Student: The target is alpha-like toxin BmK M1, from Buthidae.

Target sequence: MNYLVMISFALLLMTGVESVRDAYIAKPHNCVYECARNEYCNDLCTKNGAKSGYCQWVGKYGNGCWCIELPDNVPIRVPGKCHR

Starting nanobody, numbered sequentially along the chain: EVQLVESGGGLVQPGGSLRLSCAASGFIFSNGIMSWVRQAPGKGLEWIGRIYPNGVTRYNPSLKSLVTISRDNSKNTLYLQMNSLRAEDTATYYCAKANPDIPLYLGSVRGLDYWGQGTTVTVSS

Predicted starting complex, target first:
């Protein structure tokens, strides 16, 4: 593997790390996935490319699925209203 | 009002260990996503890690072997255990609370809404 290929591979790994984040995974219209069990959220999050997931109560959102290292192309809960 | 107060800083010899504490009030601590951040003199902020309400931790890869973050929800207290300290670990150490509406990236201080005033650790012979 030549030097240029190794540099490109290292850059892709750095970009890959920065292209994931921890967040509430969103349903359509900016809504969280309500939950009762960590296993449910782990399955949902990993199906969507995340490392893991938890059913986590964080402030005003109640129990929602929080994903660890969710790819940036997967929608997340953002500030604003949830429209069902 | 959210308040975060760090303590436990001081002078420590190289190779030593230190545990920092962060007393939290003004919110339901057991629901908070909590972080530690440090700033060496004349340097930028360096994210150390975070701990989720369920106890799961995420660490800065370059510090992972040196630090342990824990929490005691019954005491509303966040902890940072540091081992094998070196002169380059001299810094002001901050406790911070994350905003869950902001995506949290590994190695970034983005999304930290509330900060303590910091406690200073000096590693010197």
């Amino acid at each position: 593997m030549n030097y240029l290929v190794m540099i490109s591979f290292a850059l892709l790994l750095m970009t890959g790390v920065e292209s994931v984040r921890d967040a509430y995974i969103a349903k359509p219209h900016n809504c969280v996935y309500e939950c009762a069990r960590n296993e449910y959220c782990n399955d949902l999050c990993t199906k969507n490319g995340a490392k893991s997931g938890y059913c986590q109560w964080v402030g005003k959102y109640g129990n929602g699925c929080w994903c660890i290292e969710l790819p940036d192309n997967v929608p997340i809960r953002v500030p604003g209203k949830c429209h069902r | 009002e959210v308040q975060l107060v760090e303590s436990g800083g001081g002078l420590v010899q190289p190779g030593g260990s230190l545990r920092l504490s962060c007393a939290a009030s003004g919110f339901i601590f057991s629901n908070g996503i909590m972080s530690w951040v440090r700033q060496a003199p004349g340097k930028g902020l360096e994210w150390i890690g975070r701990i989720y309400p369920n106890g799961v931790t995420r660490y800065n890869p370059s510090l992972k072997s040196l630090v342990t973050i824990s929490r005691d929800n019954s005491k509303n207290t966040l902890y940072l255990q540091m081992n094998s300290l070196r002169a380059e670990d001299t810094a002001t150490y901050y406790c911070a609370k994350a905003n869950p509406d902001i995506p949290l990236y590994l190695g970034s201080v983005r999304g930290l809404d509330y900060w303590g005033q910091g406690t200073t650790v000096t590693v010197s012979s």

Tutor: Every structure and binding outcome here is a computed prediction rather than a measurement.

Student: The first trial is Ile33Leu, in the binder's CDR1, where isoleucine rests against target Trp66. True or false: predicted binding falls below that of the starting design.

Tutor: True, by a wide margin, and no reliable pose emerges. Leucine is the same size but branches differently, so shape probably matters beside Trp66.

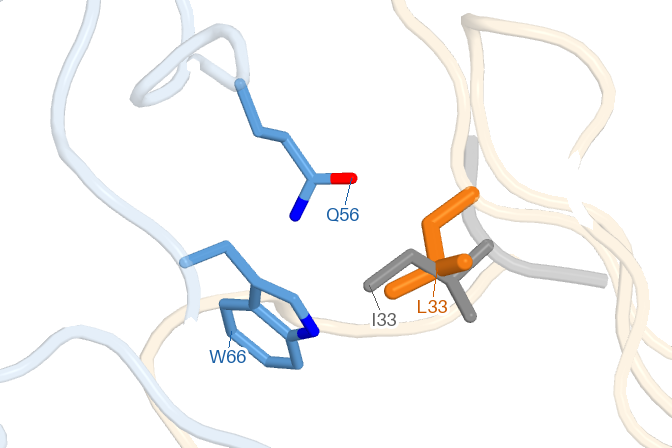
Ile33Leu near target Gln56 and Trp66, with the old side chain gray, the new one orange and target residues blue. The close-ups each come from a single predicted structure, whose polar contacts are dashed; the description keeps to bonds found in a majority of the models.

Student: Arg50Asn replaces a CDR2 arginine that forms a salt bridge with target Asp22. Does binding get worse or better?

Tutor: Worse, by prediction. Asn50 makes no lasting contact, though binder Ile33 picks up target Val58. A short, neutral amide apparently cannot replace the charge pairing.

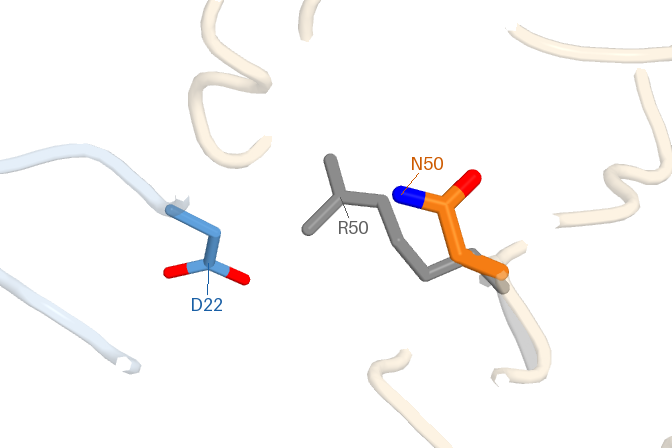
Arg50Asn beside target Asp22.

Student: In CDR2, Tyr52 hydrogen-bonds to target Asp22 and lies against it, Trp66 and Ile68. Where does Tyr52Met stand relative to the best design so far?

Tutor: Far behind in the predictions, with no trustworthy pose. Methionine has neither the ring nor the hydrogen-bond donor, and either loss could matter.

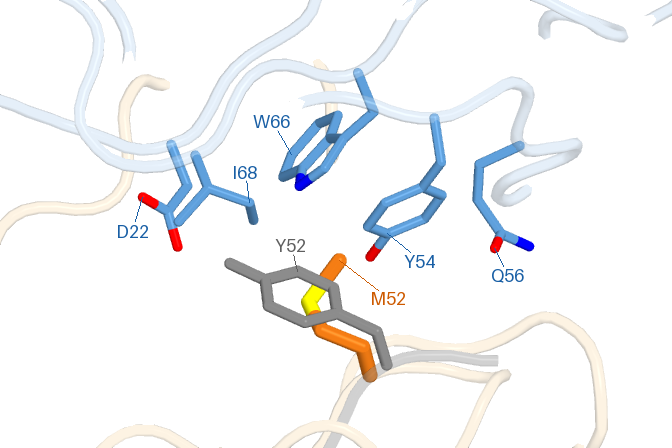
Tyr52Met among target Asp22, Trp66 and Ile68.

Student: Leu104 in CDR3 touches target Trp66 and shares a backbone hydrogen bond with target Asp22. What happens to binding with Leu104Phe?

Tutor: It is expected to stay about the same, so leucine is kept. Both contacts persist, suggesting that another large hydrophobic group can serve. Binder Asn31 gains hydrogen bonding and packing with target Gly59, while binder Arg58 leaves target Ile68.

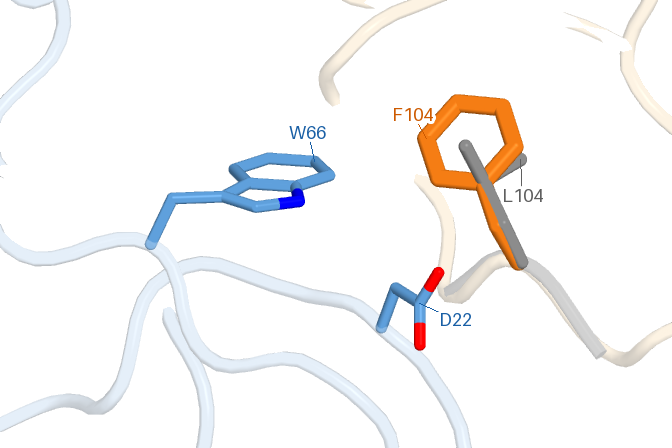
Leu104Phe with target Asp22 and Trp66.

Student: Pro103 in CDR3 sits against target Arg21 and Ile76. Weaker or stronger with Pro103His?

Tutor: Much weaker, as modelled, and the binder's placement becomes uncertain. Proline's rigid ring may hold the loop in shape.

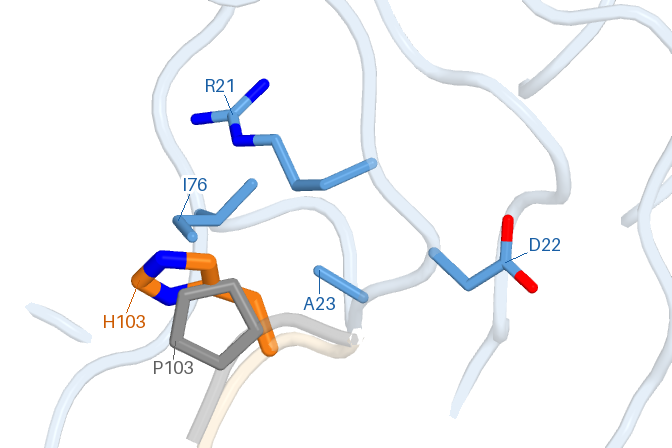
Pro103His near target Arg21 and Ile76.

Student: Val56 in CDR2 has no consistent contact with the target. Should I expect Val56Ile to boost binding?

Tutor: No, expect little change. Isoleucine reaches target Ile68, but that contact seems to add little, and valine stays.

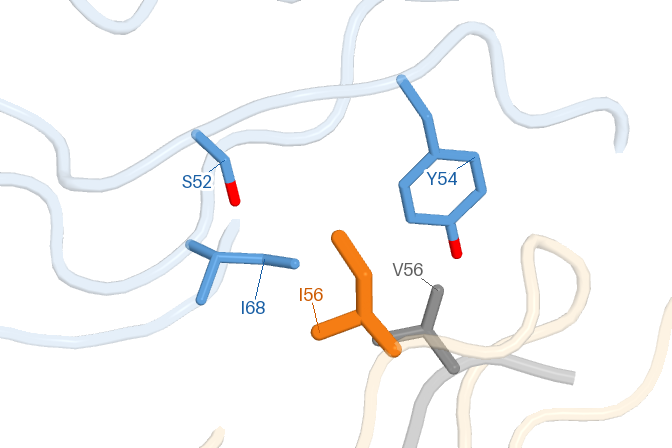
Val56Ile near target Ser52, Tyr54 and Ile68.

Student: Pro53 in CDR2 leans on target Gln56. True or false: with Pro53Phe, predicted binding falls short of the best design so far.

Tutor: True. Phenylalanine touches both target Gln56 and Tyr54, so the contacts don't explain the decline. Losing proline's backbone restraint might.

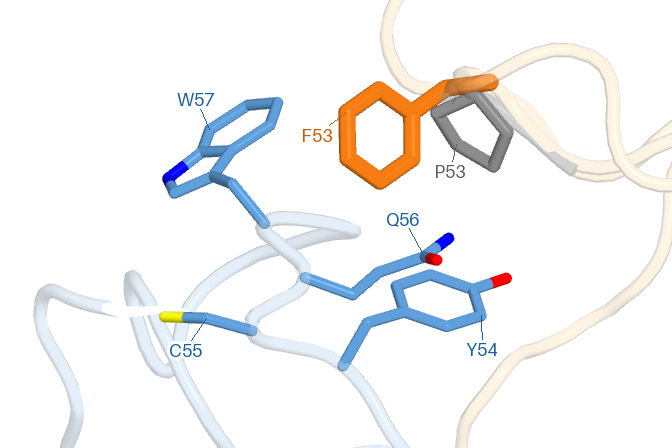
Pro53Phe beside target Tyr54 and Gln56.

Student: Ile33Tyr replaces the binder's isoleucine against target Trp66 with an aromatic ring. Is binding worse or better?

Tutor: The prediction is worse. Tyr33 keeps that contact and hydrogen-bonds to target Tyr24. Binder Asn54 bonds to target Tyr54 and binder Asp101 meets target Val78, but binder Arg58 loses its packing against target Ile68 and Glu69. As with leucine, a different shape may disturb how the binder sits.

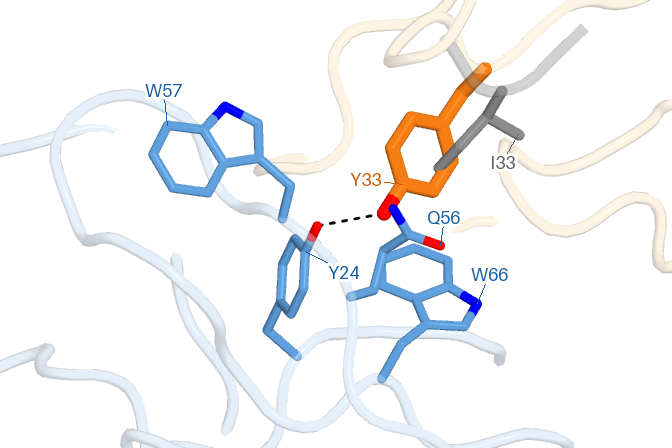
Ile33Tyr with target Tyr24 and Trp66.

Student: Leu104Gly removes the binder side chain touching target Trp66, at the residue whose backbone bonds to target Asp22. Where does it stand?

Tutor: Behind the best design so far in predicted binding, without a dependable pose. Glycine could still form the backbone bond, so lost packing or added flexibility is the likelier cause.

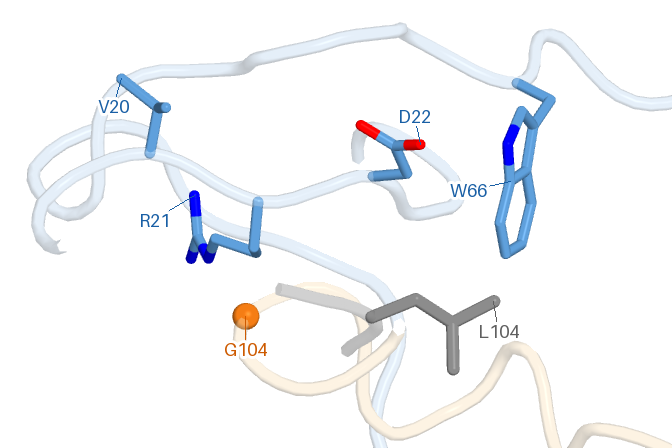
Leu104Gly laid onto the earlier design's pose, near target Asp22 and Trp66.

Student: What happens with Tyr52Asn, which puts a small amide in place of the binder ring contacting target Asp22, Trp66 and Ile68?

Tutor: Computed binding goes down. Asn52 trades those contacts for a hydrogen bond to target Tyr54, and binder Tyr105 gains packing against target Asp72. Asparagine is probably too small to fill the ring's place.

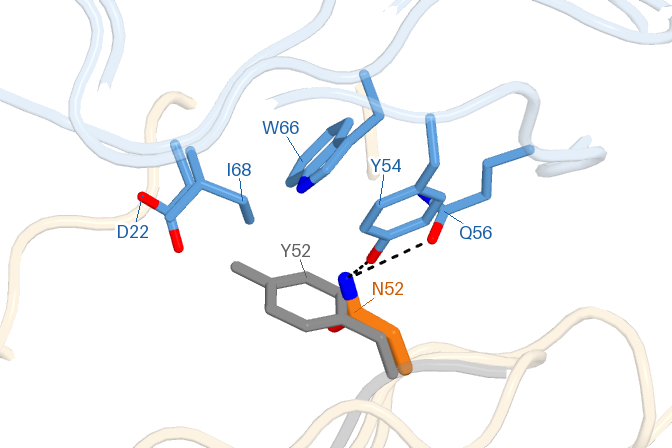
Tyr52Asn among target Asp22, Tyr54 and Trp66.

Student: Pro103Val offers target Arg21 and Ile76 another small hydrophobic residue in place of the binder's proline. Weaker or stronger?

Tutor: Weaker in the predictions, with no convincing pose. Similar size and greasiness seem insufficient, which again points to proline's backbone geometry.

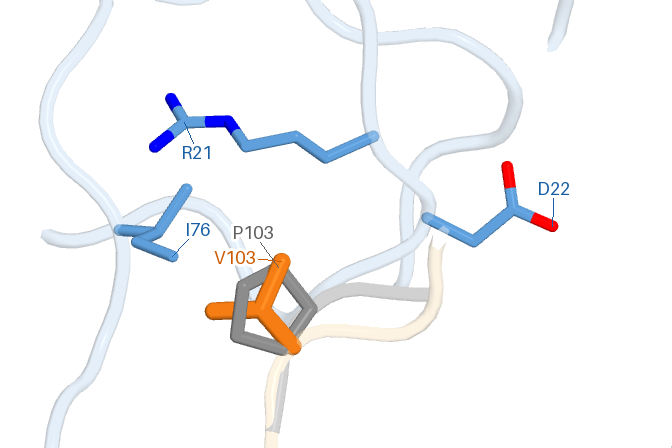
Pro103Val near target Arg21 and Ile76.

Student: Tyr52His changes the binder ring that bonds to target Asp22 and touches Trp66 and Ile68. Should I expect a boost?

Tutor: Yes, a boost is predicted, and this becomes the best design so far. His52 preserves those contacts, adding a hydrogen bond to target Trp66 and packing against target Tyr54. Unlike methionine or asparagine, it combines a flat ring with hydrogen bonding, which likely suits this partly acidic, partly aromatic patch.

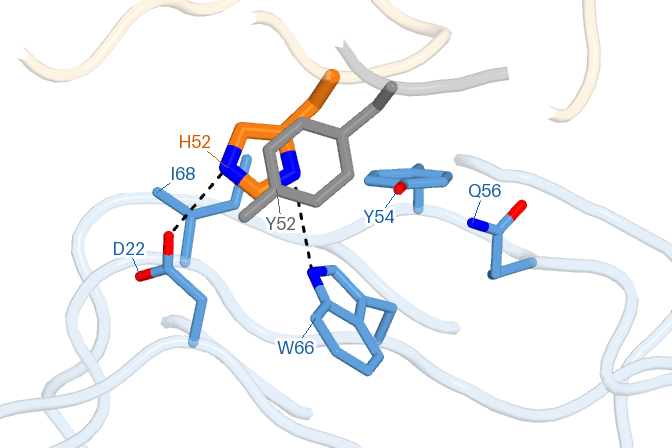
Tyr52His among target Asp22, Tyr54, Trp66 and Ile68.

Student: With His52 carried forward, binder Pro103 rests on target Ile76. True or false: Pro103Asp lowers predicted binding.

Tutor: True, and sharply, leaving no reliable pose. Besides losing proline's restraint, the substitution would put a charge beside a hydrophobic side chain, probably a further cost.

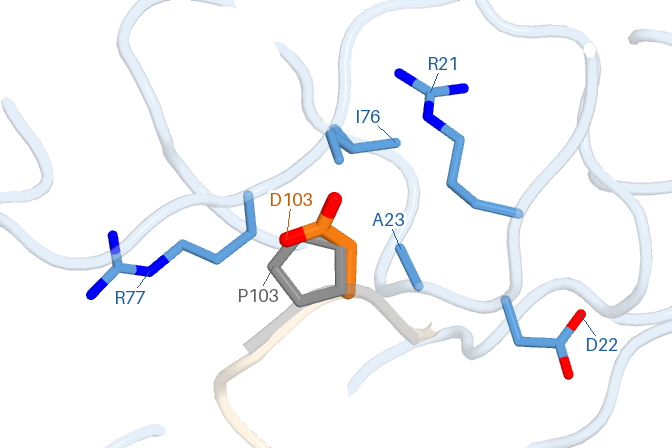
Pro103Asp laid onto the earlier design's pose, near target Arg21, Asp22 and Ile76.

Student: Arg58 in CDR2 forms salt bridges with target Asp22 and Glu69 and lies against Ile68 and Glu69. Does Arg58His make binding worse or better?

Tutor: Worse, as computed. His58 hydrogen-bonds to both acids, perhaps a poor exchange for salt bridges while the side chain remains bulky. Binder His52 loses its bond to target Trp66, and binder Pro103 regains target Arg21.

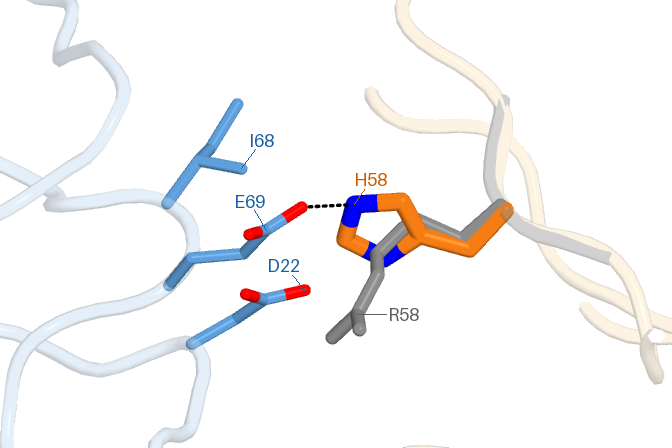
Arg58His near target Asp22, Ile68 and Glu69, with the old binder laid onto the new pose.

Student: Binder Val56 now touches target Ile68. Where does Val56Leu stand against the best design so far?

Tutor: It is predicted to fall far behind, and its pose is uncertain. Valine and isoleucine both branch next to the backbone, which may fit better here, though isoleucine was tried alongside binder Tyr52.

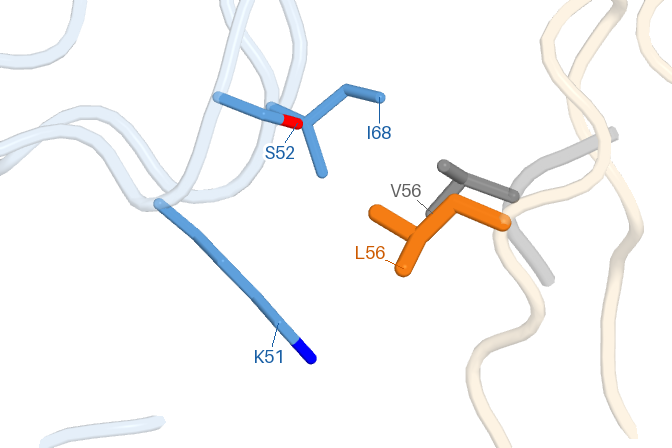
Val56Leu near target Lys51, Ser52 and Ile68.

Student: What happens with Leu104His, given that the binder's leucine touches target Trp66 and bonds through its backbone to target Asp22?

Tutor: Modelled binding drops. Both contacts survive, so they alone don't account for it. Since phenylalanine is tolerated and glycine is not, this spot probably prefers hydrophobic bulk.

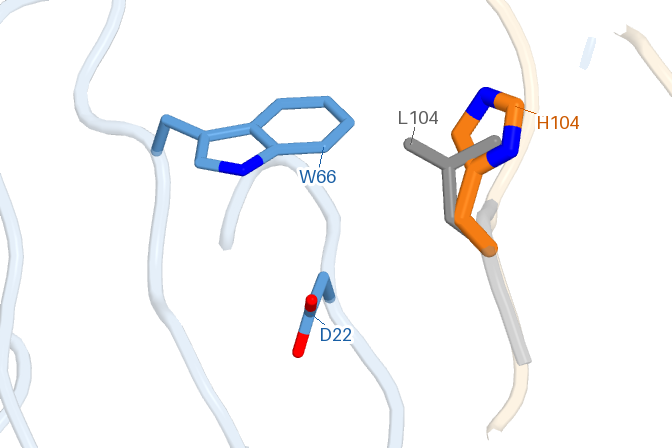
Leu104His with target Asp22 and Trp66.

Student: Arg58Ser shortens the binder side chain that bridges target Asp22 and Glu69 and touches Ile68. Weaker or stronger?

Tutor: Much stronger, by prediction, so Ser58 joins His52 in the best design so far. Serine hydrogen-bonds to target Glu69. Binder Asn54 gains a hydrogen bond to target Ser52, and binder Val56 and Asn31 meet target Lys51 and Val58, respectively. Binder His52 loses its bond to target Trp66, and binder Pro100 leaves target Tyr24. A small residue may let CDR2 settle in a way that arginine and histidine do not, outweighing the lost salt bridges.

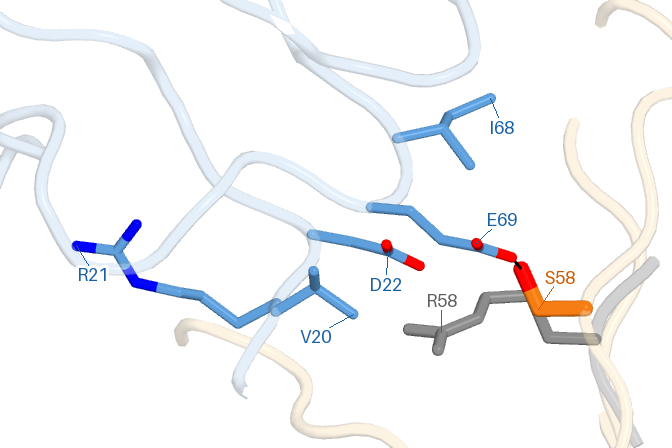
Arg58Ser near target Asp22, Ile68 and Glu69.

Student: In that design, binder His52 hydrogen-bonds to target Asp22 and nestles against it, Tyr54 and Ile68. Should I expect His52Met to boost binding?

Tutor: No, expect a steep decline. Met52 touches target Trp66 and Ile68 but loses Asp22 and Tyr54. Binder Ile33, Val56 and Pro103 gain packing, while binder Asn31 and Pro53 lose some, and the bond from binder Asn54 to target Ser52 disappears. Methionine fares badly in both backgrounds, supporting the case for a ring that bonds to Asp22.

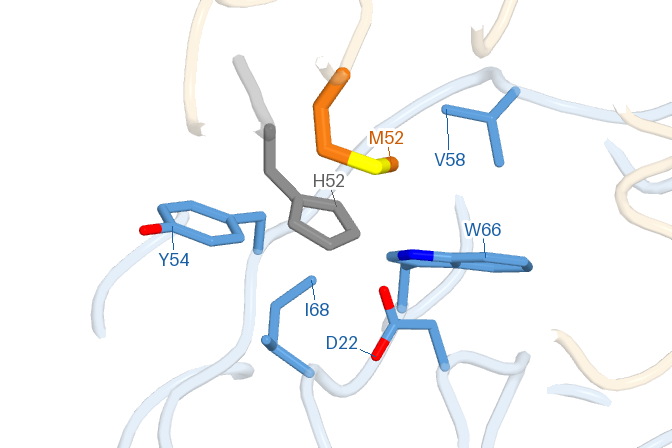
His52Met among target Asp22, Tyr54, Trp66 and Ile68.

Student: Which design is best overall?

Tutor: The one carrying Tyr52His and Arg58Ser. It is predicted to bind far better than the start, with a confidently modelled interface.

Its sequence: EVQLVESGGGLVQPGGSLRLSCAASGFIFSNGIMSWVRQAPGKGLEWIGRIHPNGVTSYNPSLKSLVTISRDNSKNTLYLQMNSLRAEDTATYYCAKANPDIPLYLGSVRGLDYWGQGTTVTVSS

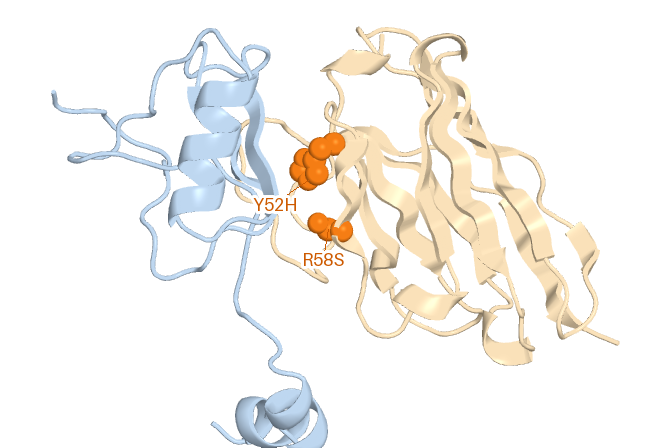
The final complex, with the target pale blue, the binder pale orange and the Tyr52His and Arg58Ser side chains as orange spheres.

Student: What does this target want from a binder?

Tutor: The predictions favor surrounding target Asp22 with a salt bridge from binder Arg50, a hydrogen-bonding ring at 52, preferably histidine, and a backbone bond from 104. Against target Trp66, they favor isoleucine at binder position 33 and leucine or phenylalanine at 104. Near target Ile68 and Glu69, they favor valine, or possibly isoleucine, at binder position 56 and a small, polar serine at 58.

They disfavor replacing binder Pro53 or Pro103, putting leucine at 33 or 56, losing the ring at 52, or making 104 tiny or polar. Larger aromatics at 33 and 53 add contacts yet lower predicted binding, so fit appears to matter more than extra contact.